Designing a minibinder against a haloarchaeal cupin

Our target is a cupin from Haloarcula, possibly one domain of a longer protein. Cupins are a large family of proteins built around a small beta barrel.

Target sequence: MSEPLIHRAEDIEYEPVDAADGLEKGVLVGEEQGGGNLAIRRFTLAPGGSVPKHTNEIEHEQYVLSGSYTVGIEGEEYEVEAGDSLHIPAGAVHWYRNEGNEPGAFLCAVPAGDDEIKLQK

The site combines strands and loops. Its rim is rich in acids: Glu13, Glu15, Asp18, Glu31, Glu32, Asp114, Asp115 and Glu116. Lys25, Lys118 and Lys121 add some positive charge, and Val17, Ala19, Phe43, Val51, Ile117 and Leu119 offer greasy surface.

The binder is a 67-residue minibinder.

Starting design: RSLLEFPVRRLFSPERSDLDRLERSRDPDTGTPIITAYPRPGASPDNQVDVSLDPDGNLILRQPNPF

Backbone model:
């Protein structure tokens, strides 16, 4: 049985995601924090930032914390804002773009472990 | 010495990835060439990534808890 853990907000390390523009990622709960089946991450997408078209082998469950931005999923575009929840199916082609003047931020829950990402040409 | 070297060097930041230490290997099941990029000392272990190409030429990244 894993040990309980509190990951304090000030201890979360945020880093840029190299494959994206203006995207930062912080692992809230992952393997280093005692999580076994799930990982919870927080992302911030800067004004003008973007994530290129890609697929993941795993599904994503997301909750928008602040701001608003555009998500493309399988050829359809969706405007999302704080309070919205998203399901991105495993294998779905998706992308993000923040064309506004405010940062967007979202939580993202995924199955723990490795994933395979295909960057679309 | 592969089709992967230029994409890897373009895509990954030298501040977070040790681009002088790229390792070549092959997928044991498929024989597909793989380049592994390792994090620099002090960078997140999540910056370790295996990079390959699919038959259509799309770049494939395998890493812990990506985006």
């Amino acid at each position: 049985m894993s040990e309980p853990l509190i990951h304090r907000a000030e201890d979360i390390e945020y880093e840029p995601v190299d494959a994206a523009d203006g995207l930062e990622k912080g692992v809230l709960v992952g393997e280093e924090q005692g999580g076994g089946n799930l990982a919870i991450r927080r992302f911030t997408l800067a004004p003008g930032g973007s994530v290129p078209k890609h697929t993941n082998e795993i599904e994503h469950e997301q909750y928008v914390l602040s701001g608003s931005y555009t998500v493309g999923i399988e050829g359809e575009e969706y405007e999302v804002e704080a309070g919205d929840s998203l399901h991105i199916p495993a294998g779905a082609v998706h992308w993000y773009r923040n064309e506004g003047n405010e940062p967007g931020a979202f939580l993202c829950a995924v199955p723990a472990g490795d994933d395979e990402i295909k960057l679309q040409k | 010495r592969s089709l992967l070297e230029f994409p890897v060097r373009r895509l990954f930041s030298p501040e977070r990835s040790d681009l002088d230490r790229l390792e070549r290997s092959r997928d044991p099941d498929t024989g597909t060439p793989i380049i592994t990029a390792y994090p620099r000392p002090g960078a997140s272990p999540d910056n370790q990534v295996d990079v390959s190409l699919d038959p259509d030429g799309n770049l494939i990244l395998r890493q812990p808890n990506p985006f």

In this design, strand 4 of the binder pairs with a target strand: Leu59, Leu61 and Gln63 make backbone hydrogen bonds with the target's Leu119, Ile117 and Asp115. At the binder's tail, Phe67 sits among the target's Val17, Ala19, Phe43, Val51, His54 and Ile117. Asp54 forms a salt bridge with the target's Lys118.

A structure prediction model produced every structure and every binding outcome you will hear about; none of it was measured. Each candidate is compared with the running best, which at first is the starting design.

The first candidate carries four substitutions: Phe12Tyr, Asp18Asn, Pro64Arg and Pro66Gly. Phe12, in a loop, packs against the target's Asp18. The binder's own Asp18 has no steady contact. Pro64, at the end of strand 4, only grazes the target, while Pro66 bonds to Arg41 through its backbone and packs on Asp115 and Ile117. Predicted binding is far stronger, and this becomes the running best. Arg64 now forms salt bridges with the target's Glu31 and Asp114, Asn18 hydrogen-bonds to Glu15, and Gly66 keeps its backbone bond to Arg41 and adds one to Lys25. A positive charge facing two acids probably helps, though four changes share the result.

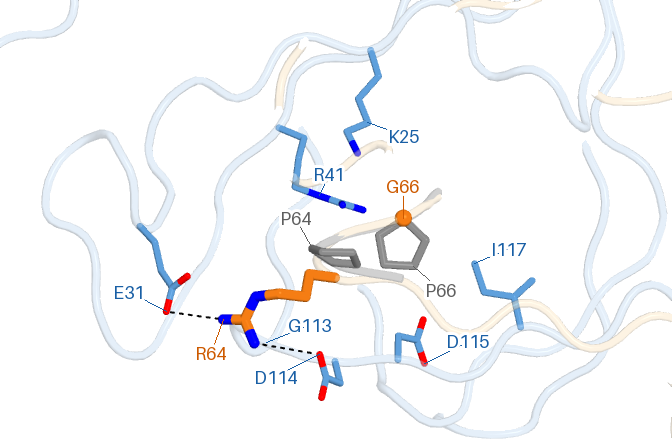
Pro66Gly and Pro64Arg, with old side chains gray, new ones orange, and the target's Lys25, Glu31, Arg41, Gly113, Asp114, Asp115 and Ile117 blue. Here and below, any dashes link polar atoms that lie close in one sampled model; the text counts only contacts that most of the models share.

Next come Pro7Glu and Ala43Met. Pro7, in helix 1, has no steady contact with the target, and Ala43, in a loop, just brushes Glu15. This candidate is predicted to bind more tightly, by a clear margin, and it is carried forward. Met43 packs on Glu15, where its longer side chain probably covers more surface. Glu7 still touches nothing steadily, so the contacts say little about its share.

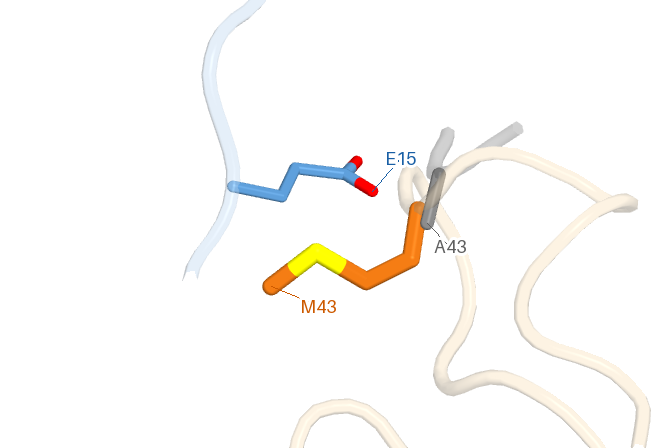
Ala43Met beside the target's Glu15.

The third candidate combines Leu59Phe, Leu61Phe, Arg64Lys and Phe67Trp. The two leucines pair with the target strand and pack on its Leu119, Leu61 also reaching Ile117. Arg64 holds Glu31 and Asp114, and Phe67 fills its greasy pocket. The result is a large predicted loss, so the running best stays. Most of the packing survives, and Phe61 even adds Ala19, but Lys64 keeps only the salt bridge with Glu31. The bulkier rings may fit less comfortably, though the contacts don't settle it.

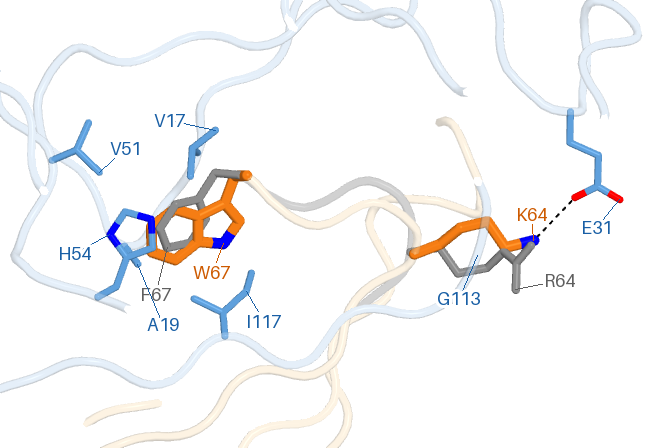
Phe67Trp and Arg64Lys, with the target's Val17, Ala19, Glu31, Val51, His54, Gly113 and Ile117.

Now Asp56Glu with Arg62His. Asp56 lies in a loop, loosely near the target's Lys121; Arg62, on strand 4, packs on Glu116 and forms a salt bridge with it. Predicted binding is weaker, and the substitutions are dropped. Glu56 sits much as Asp56 did. His62 still packs on Glu116 but offers a hydrogen bond in place of the salt bridge, which is probably a poorer match for an acid, since histidine is often uncharged.

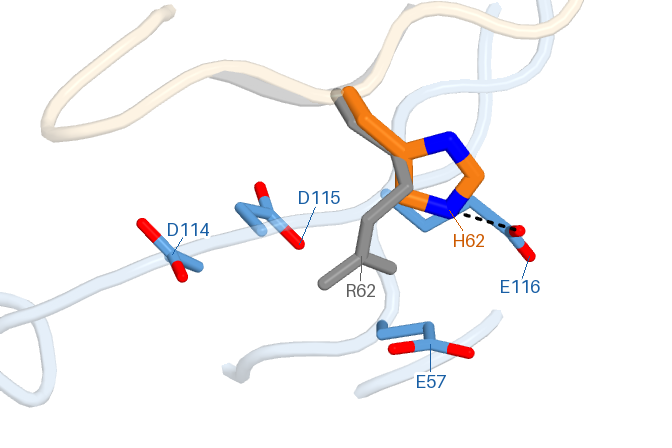
Arg62His near the target's Glu57, Asp114, Asp115 and Glu116.

The following candidate has Asp54Glu and Gly66Met. Asp54, on strand 3, holds the target's Lys118 in a salt bridge, and Gly66 gives backbone hydrogen bonds to Lys25 and Arg41. This one is predicted to bind much more weakly, and the running best is unchanged. Neither new residue is placed reliably in the model, so there are no contacts from which to explain the drop.

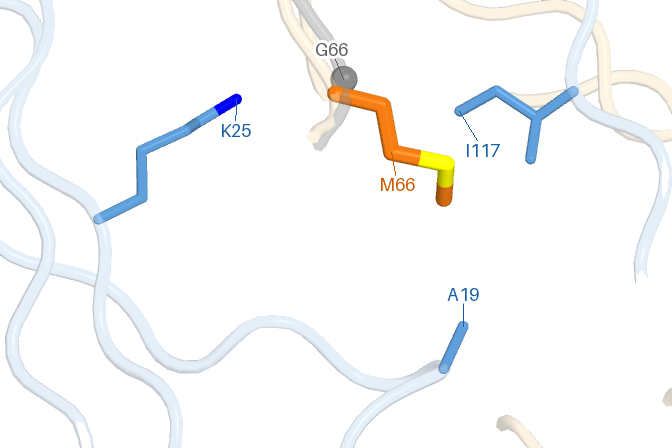
Gly66Met, drawn with the target's Ala19, Lys25 and Ile117.

Then Leu19Ala and Leu61Lys. Leu19, in a loop, hardly meets the target's Asp18. Leu61 packs on Ile117 and Leu119 while its backbone pairs with Ile117. The predicted loss is large, and neither substitution is kept. Lys61 keeps the backbone pairing but loses the packing, and Ala19 of the binder has no steady contact. A charged side chain is probably a poor partner for greasy Ile117 and Leu119.

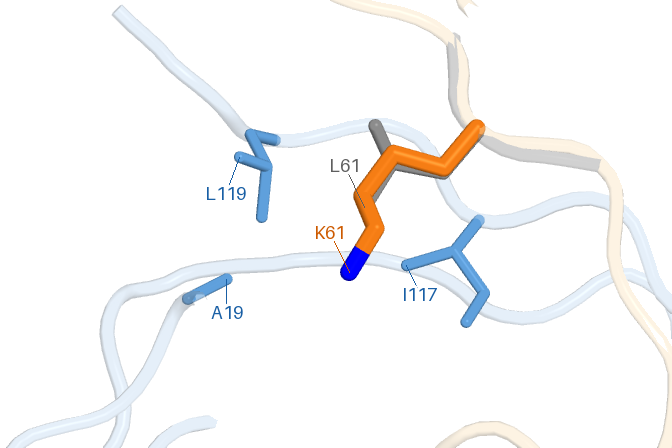
Leu61Lys against the target's Ala19, Ile117 and Leu119.

Position 61 changes again in the next candidate, as Leu61Gly, alongside Gly42Ala. Gly42, in a loop, lies at the edge of contact with Glu15; Leu61 has the packing just described. Predicted binding is far weaker, so we return to the running best. Gly61 pairs through its backbone but has no side chain to cover the greasy surface, a likely reason for the predicted loss. Arg16 of the binder does pick up a salt bridge with the target's Asp21, evidently without making up the difference.

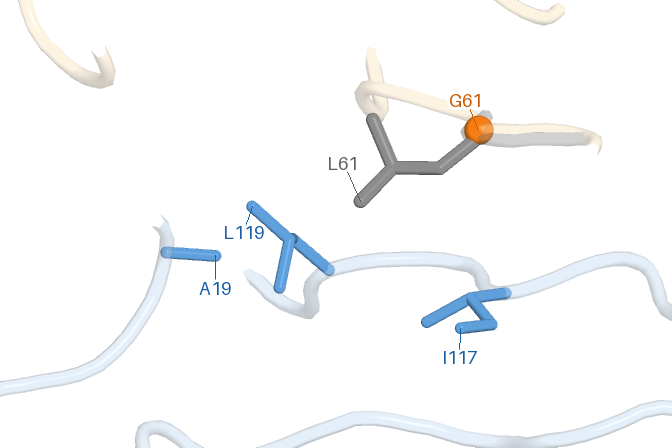
Leu61Gly against the target's Ala19, Ile117 and Leu119.

The next pair is Asn47Val and Leu61Tyr. Asn47, in a loop, hydrogen-bonds to the target's Glu15, and Leu61 again covers Ile117 and Leu119. Another large predicted loss follows, and the running best stands. Tyr61 packs on Ala19 and Leu119 but no longer on Ile117. Val47 is left only loosely near Glu15; lacking a polar group, its side chain cannot replace the lost hydrogen bond, which may be part of the cost.

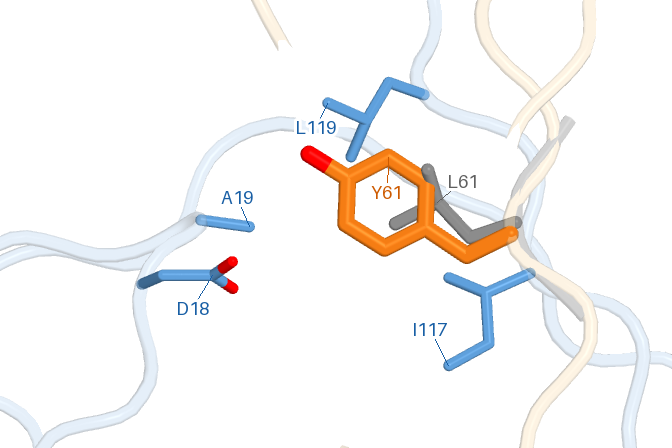
Leu61Tyr with the target's Asp18, Ala19, Ile117 and Leu119.

Met43Ile and Asn58Met come together next. Met43 packs on Glu15, and Asn58, on strand 4, packs on the target's Lys118. The candidate is predicted to bind more weakly, and it is set aside. Ile43 still packs on Glu15, while Met58 shifts to Gln120 and Lys121. Those contacts look like a fair exchange, so they do not explain the loss.

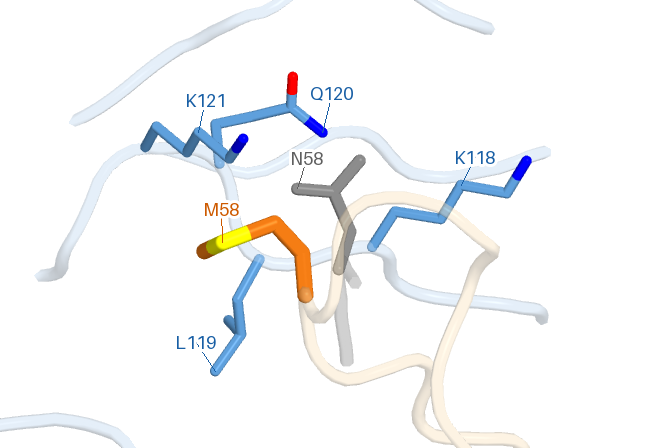
Asn58Met near the target's Lys118, Leu119, Gln120 and Lys121.

Now Ser44Thr and Arg64Tyr. Ser44, in a loop, makes a backbone hydrogen bond to Glu15, and Arg64 has its salt bridges with Glu31 and Asp114. We see a plain predicted loss, and the running best remains. Thr44 keeps the backbone bond and gains contact with Glu15. Tyr64 still packs on Gly113 and Asp114, but it has no positive charge for the two acids, a likely reason for the weaker prediction.

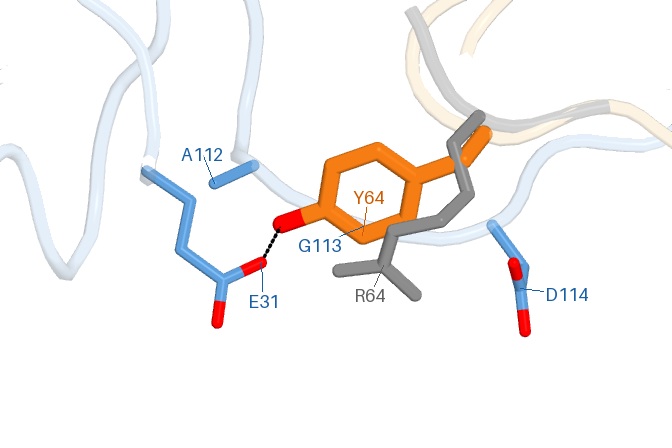
Arg64Tyr with the target's Glu31, Ala112, Gly113 and Asp114.

Next, Ser44Lys and Asp54Ser. Ser44 bonds to Glu15 through its backbone; Asp54 holds Lys118. Predicted binding is weaker, so neither is carried forward. Lys44 loses the bond to Glu15 and sits loosely by Glu32. Ser54 is neutral and cannot form the salt bridge, which probably hurts, even though the binder's Asp56 now reaches Lys118.

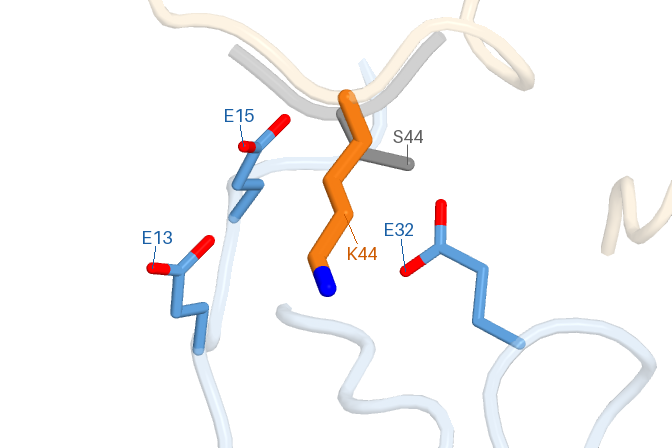
Ser44Lys near the target's Glu13, Glu15 and Glu32.

The next candidate has four substitutions: Asn18Val, Pro45Tyr, Asn65Gln and Phe67Trp. Asn18 hydrogen-bonds through its side chain to the backbone of the target's Pro16 and through its own backbone to Asp18. Pro45 barely meets Glu32, Asn65 makes a backbone bond to Lys25, and Phe67 fills its pocket. The set is predicted to bind more weakly, and the running best holds. Trp67 still occupies the pocket, and Gln65 gains contacts with Ala39, Arg41 and Gly113. Val18 cannot make the side-chain hydrogen bond, a plausible cost among four changes.

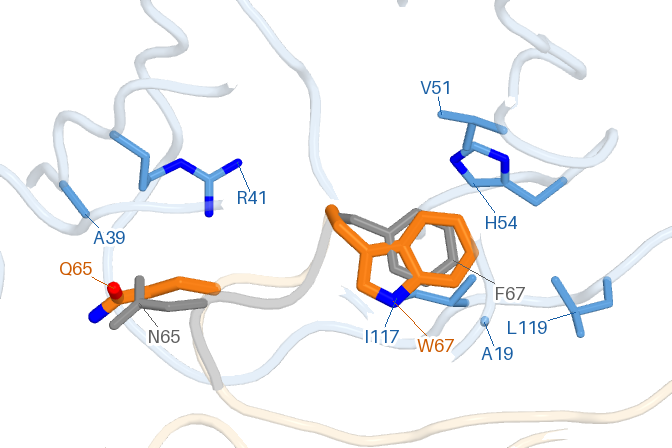
Phe67Trp and Asn65Gln with the target's Ala19, Ala39, Arg41, Val51, His54, Ile117 and Leu119.

Then Tyr12Lys and Ile60Met. Tyr12 packs on the target's Asp18, and Ile60, on strand 4, packs on Glu116 and Lys118. The predicted loss is large; the running best does not change. Met60 keeps both neighbors, but Lys12 makes no steady contact, despite the acid nearby. Losing the broad aromatic ring at Asp18 may matter here.

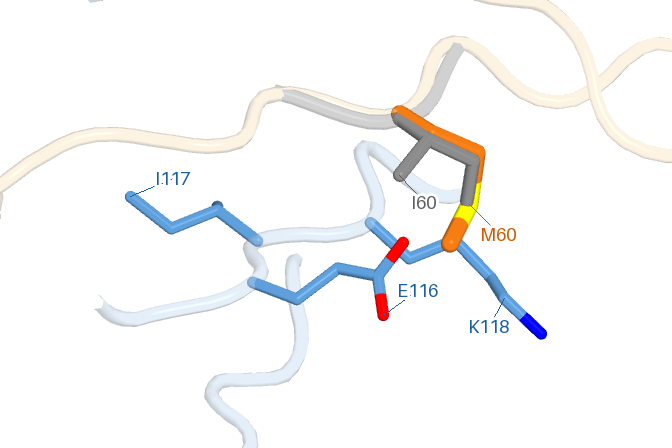
Ile60Met with the target's Glu116, Ile117 and Lys118.

Four substitutions again: Asp54Glu, Leu61Lys, Arg64Lys and Gly66Lys. They replace the salt bridge to Lys118, the packing on Ile117 and Leu119, the salt bridges to Glu31 and Asp114, and the glycine whose backbone bonds to Lys25 and Arg41. This candidate is predicted to bind far more weakly and is not kept. The model places none of the four new residues with confidence, so contacts cannot tell us why.

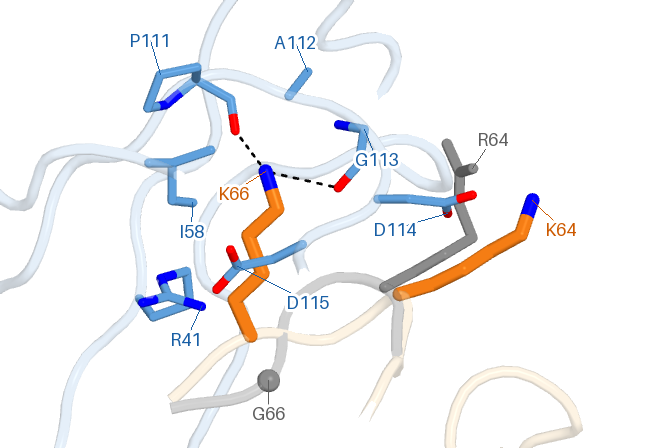
Gly66Lys and Arg64Lys, drawn with the target's Arg41, Ile58, Pro111, Ala112, Gly113, Asp114 and Asp115.

Next are Asn47Asp and Arg64Lys. Asn47 hydrogen-bonds to Glu15, and Arg64 bridges Glu31 and Asp114. Predicted binding is weaker, and the running best stays in place. Lys64 keeps Glu31 but loses Asp114. Asp47 puts a negative charge close to Glu15, where repulsion is a likely penalty.

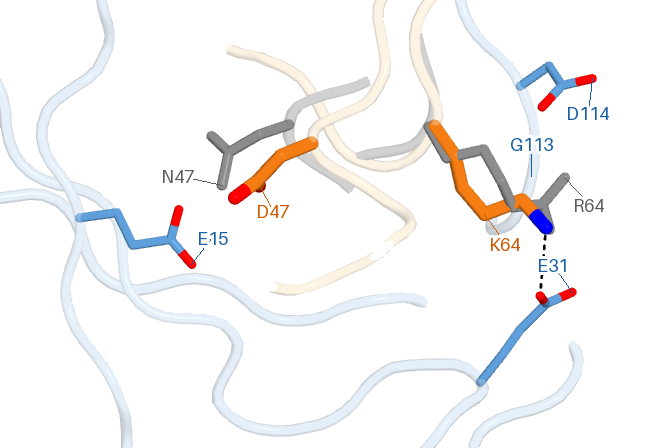
Arg64Lys and Asn47Asp with the target's Glu15, Glu31, Gly113 and Asp114.

Here the substitutions are Leu11Ile and Leu19Thr. Leu11, in helix 1, lies only loosely near the target's Asp18, Ala19 and Leu119, and Leu19 has slight contact with Asp18. There is a clear predicted gain, and both are carried forward. Ile11 now packs on Asp18 and Ala19, and this firmer contact may contribute. Thr19 remains marginal, so its part is unclear.

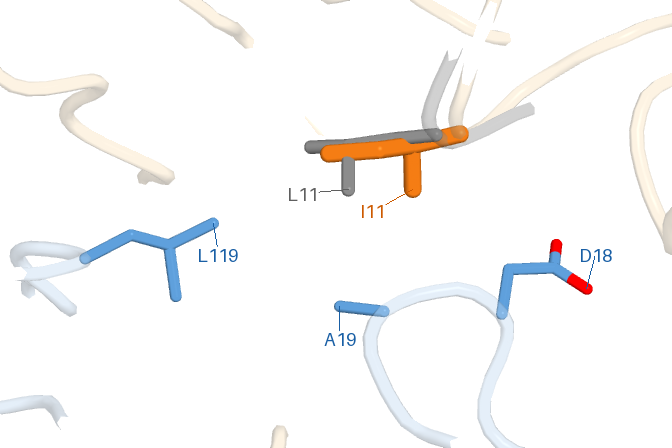
Leu11Ile with the target's Asp18, Ala19 and Leu119.

On that background come Ser44His, Ile60Tyr, Gln63Glu and Gly66Gln. Ser44 and Gly66 bond through their backbones, to Glu15 and to Lys25 and Arg41 respectively; Ile60 packs on Glu116 and Lys118, and Gln63 pairs with Asp115 along the strand. A large predicted loss results, leaving the running best as it was. None of the new residues has a dependable position, so the contacts offer no explanation.

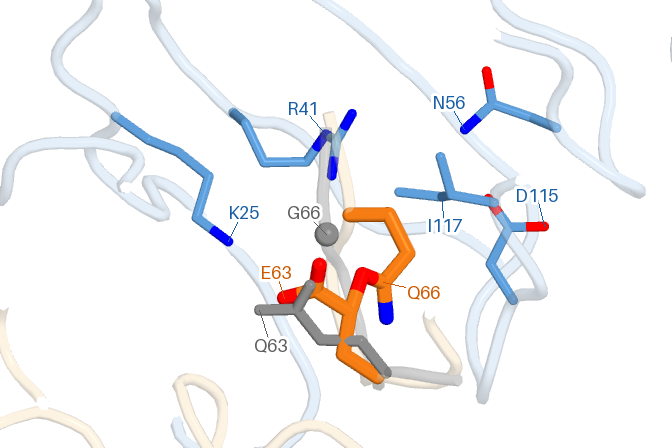
Gly66Gln and Gln63Glu, drawn with the target's Lys25, Arg41, Asn56, Asp115 and Ile117.

The next candidate pairs Ser44Met with Leu61Phe. Ser44 has its backbone bond to Glu15, and Leu61 its packing on Ile117 and Leu119. The candidate is predicted to bind more weakly and is not adopted. Met44 adds packing on Glu15, and Phe61 adds Ala19, yet Asn18 loses its contacts with Pro16 and Asp18. That loss may offset the extra packing.

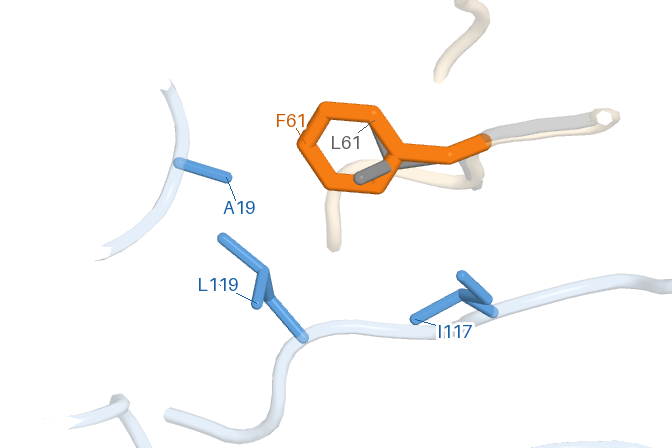
Leu61Phe with the target's Ala19, Ile117 and Leu119.

The best design overall is therefore the one that took up Leu11Ile and Leu19Thr, on top of the six earlier substitutions. Its predicted binding is far stronger than the starting design's.

Final design: RSLLEFEVRRIYSPERSNTDRLERSRDPDTGTPIITAYPRPGMSPDNQVDVSLDPDGNLILRQRNGF

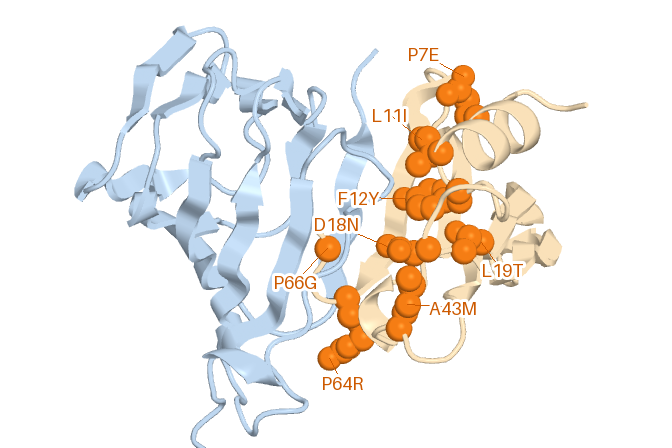
The whole final complex, with the target pale blue, the binder pale orange, and side chains that differ from the start shown as orange spheres.

So what does this target want from a binder? Every candidate changed at least two residues, so these lessons are what the predictions favor, not isolated effects.

Along strand 4, they favor leucine at 61, greasy enough to cover Ile117 and Leu119; phenylalanine, tyrosine, lysine and glycine all appeared only in candidates with predicted losses. Position 64 wants arginine, facing Glu31 and Asp114. Lysine and tyrosine there both came with predicted losses. Arginine at 62 likewise suits Glu116.

At the tail, phenylalanine at 67 fills the greasy pocket; tryptophan fits there in the models, but never in a candidate with a predicted gain. Glycine at 66 is best left alone, since methionine, lysine and glutamine all came with large predicted losses.

Around Glu15 and Asp18, the predictions favor methionine at 43, asparagine at 47 and 18, tyrosine at 12 and isoleucine at 11: side chains that pack or hydrogen-bond without adding negative charge. Serine at 44 also outlasted every replacement. Aspartate at 54 is the useful exception among acids, because it faces Lys118.

What to avoid, then, is negative charge beside the acidic rim, charge against the greasy strand, and the assumption that more contact means stronger predicted binding. Several candidates with predicted losses gained contacts too.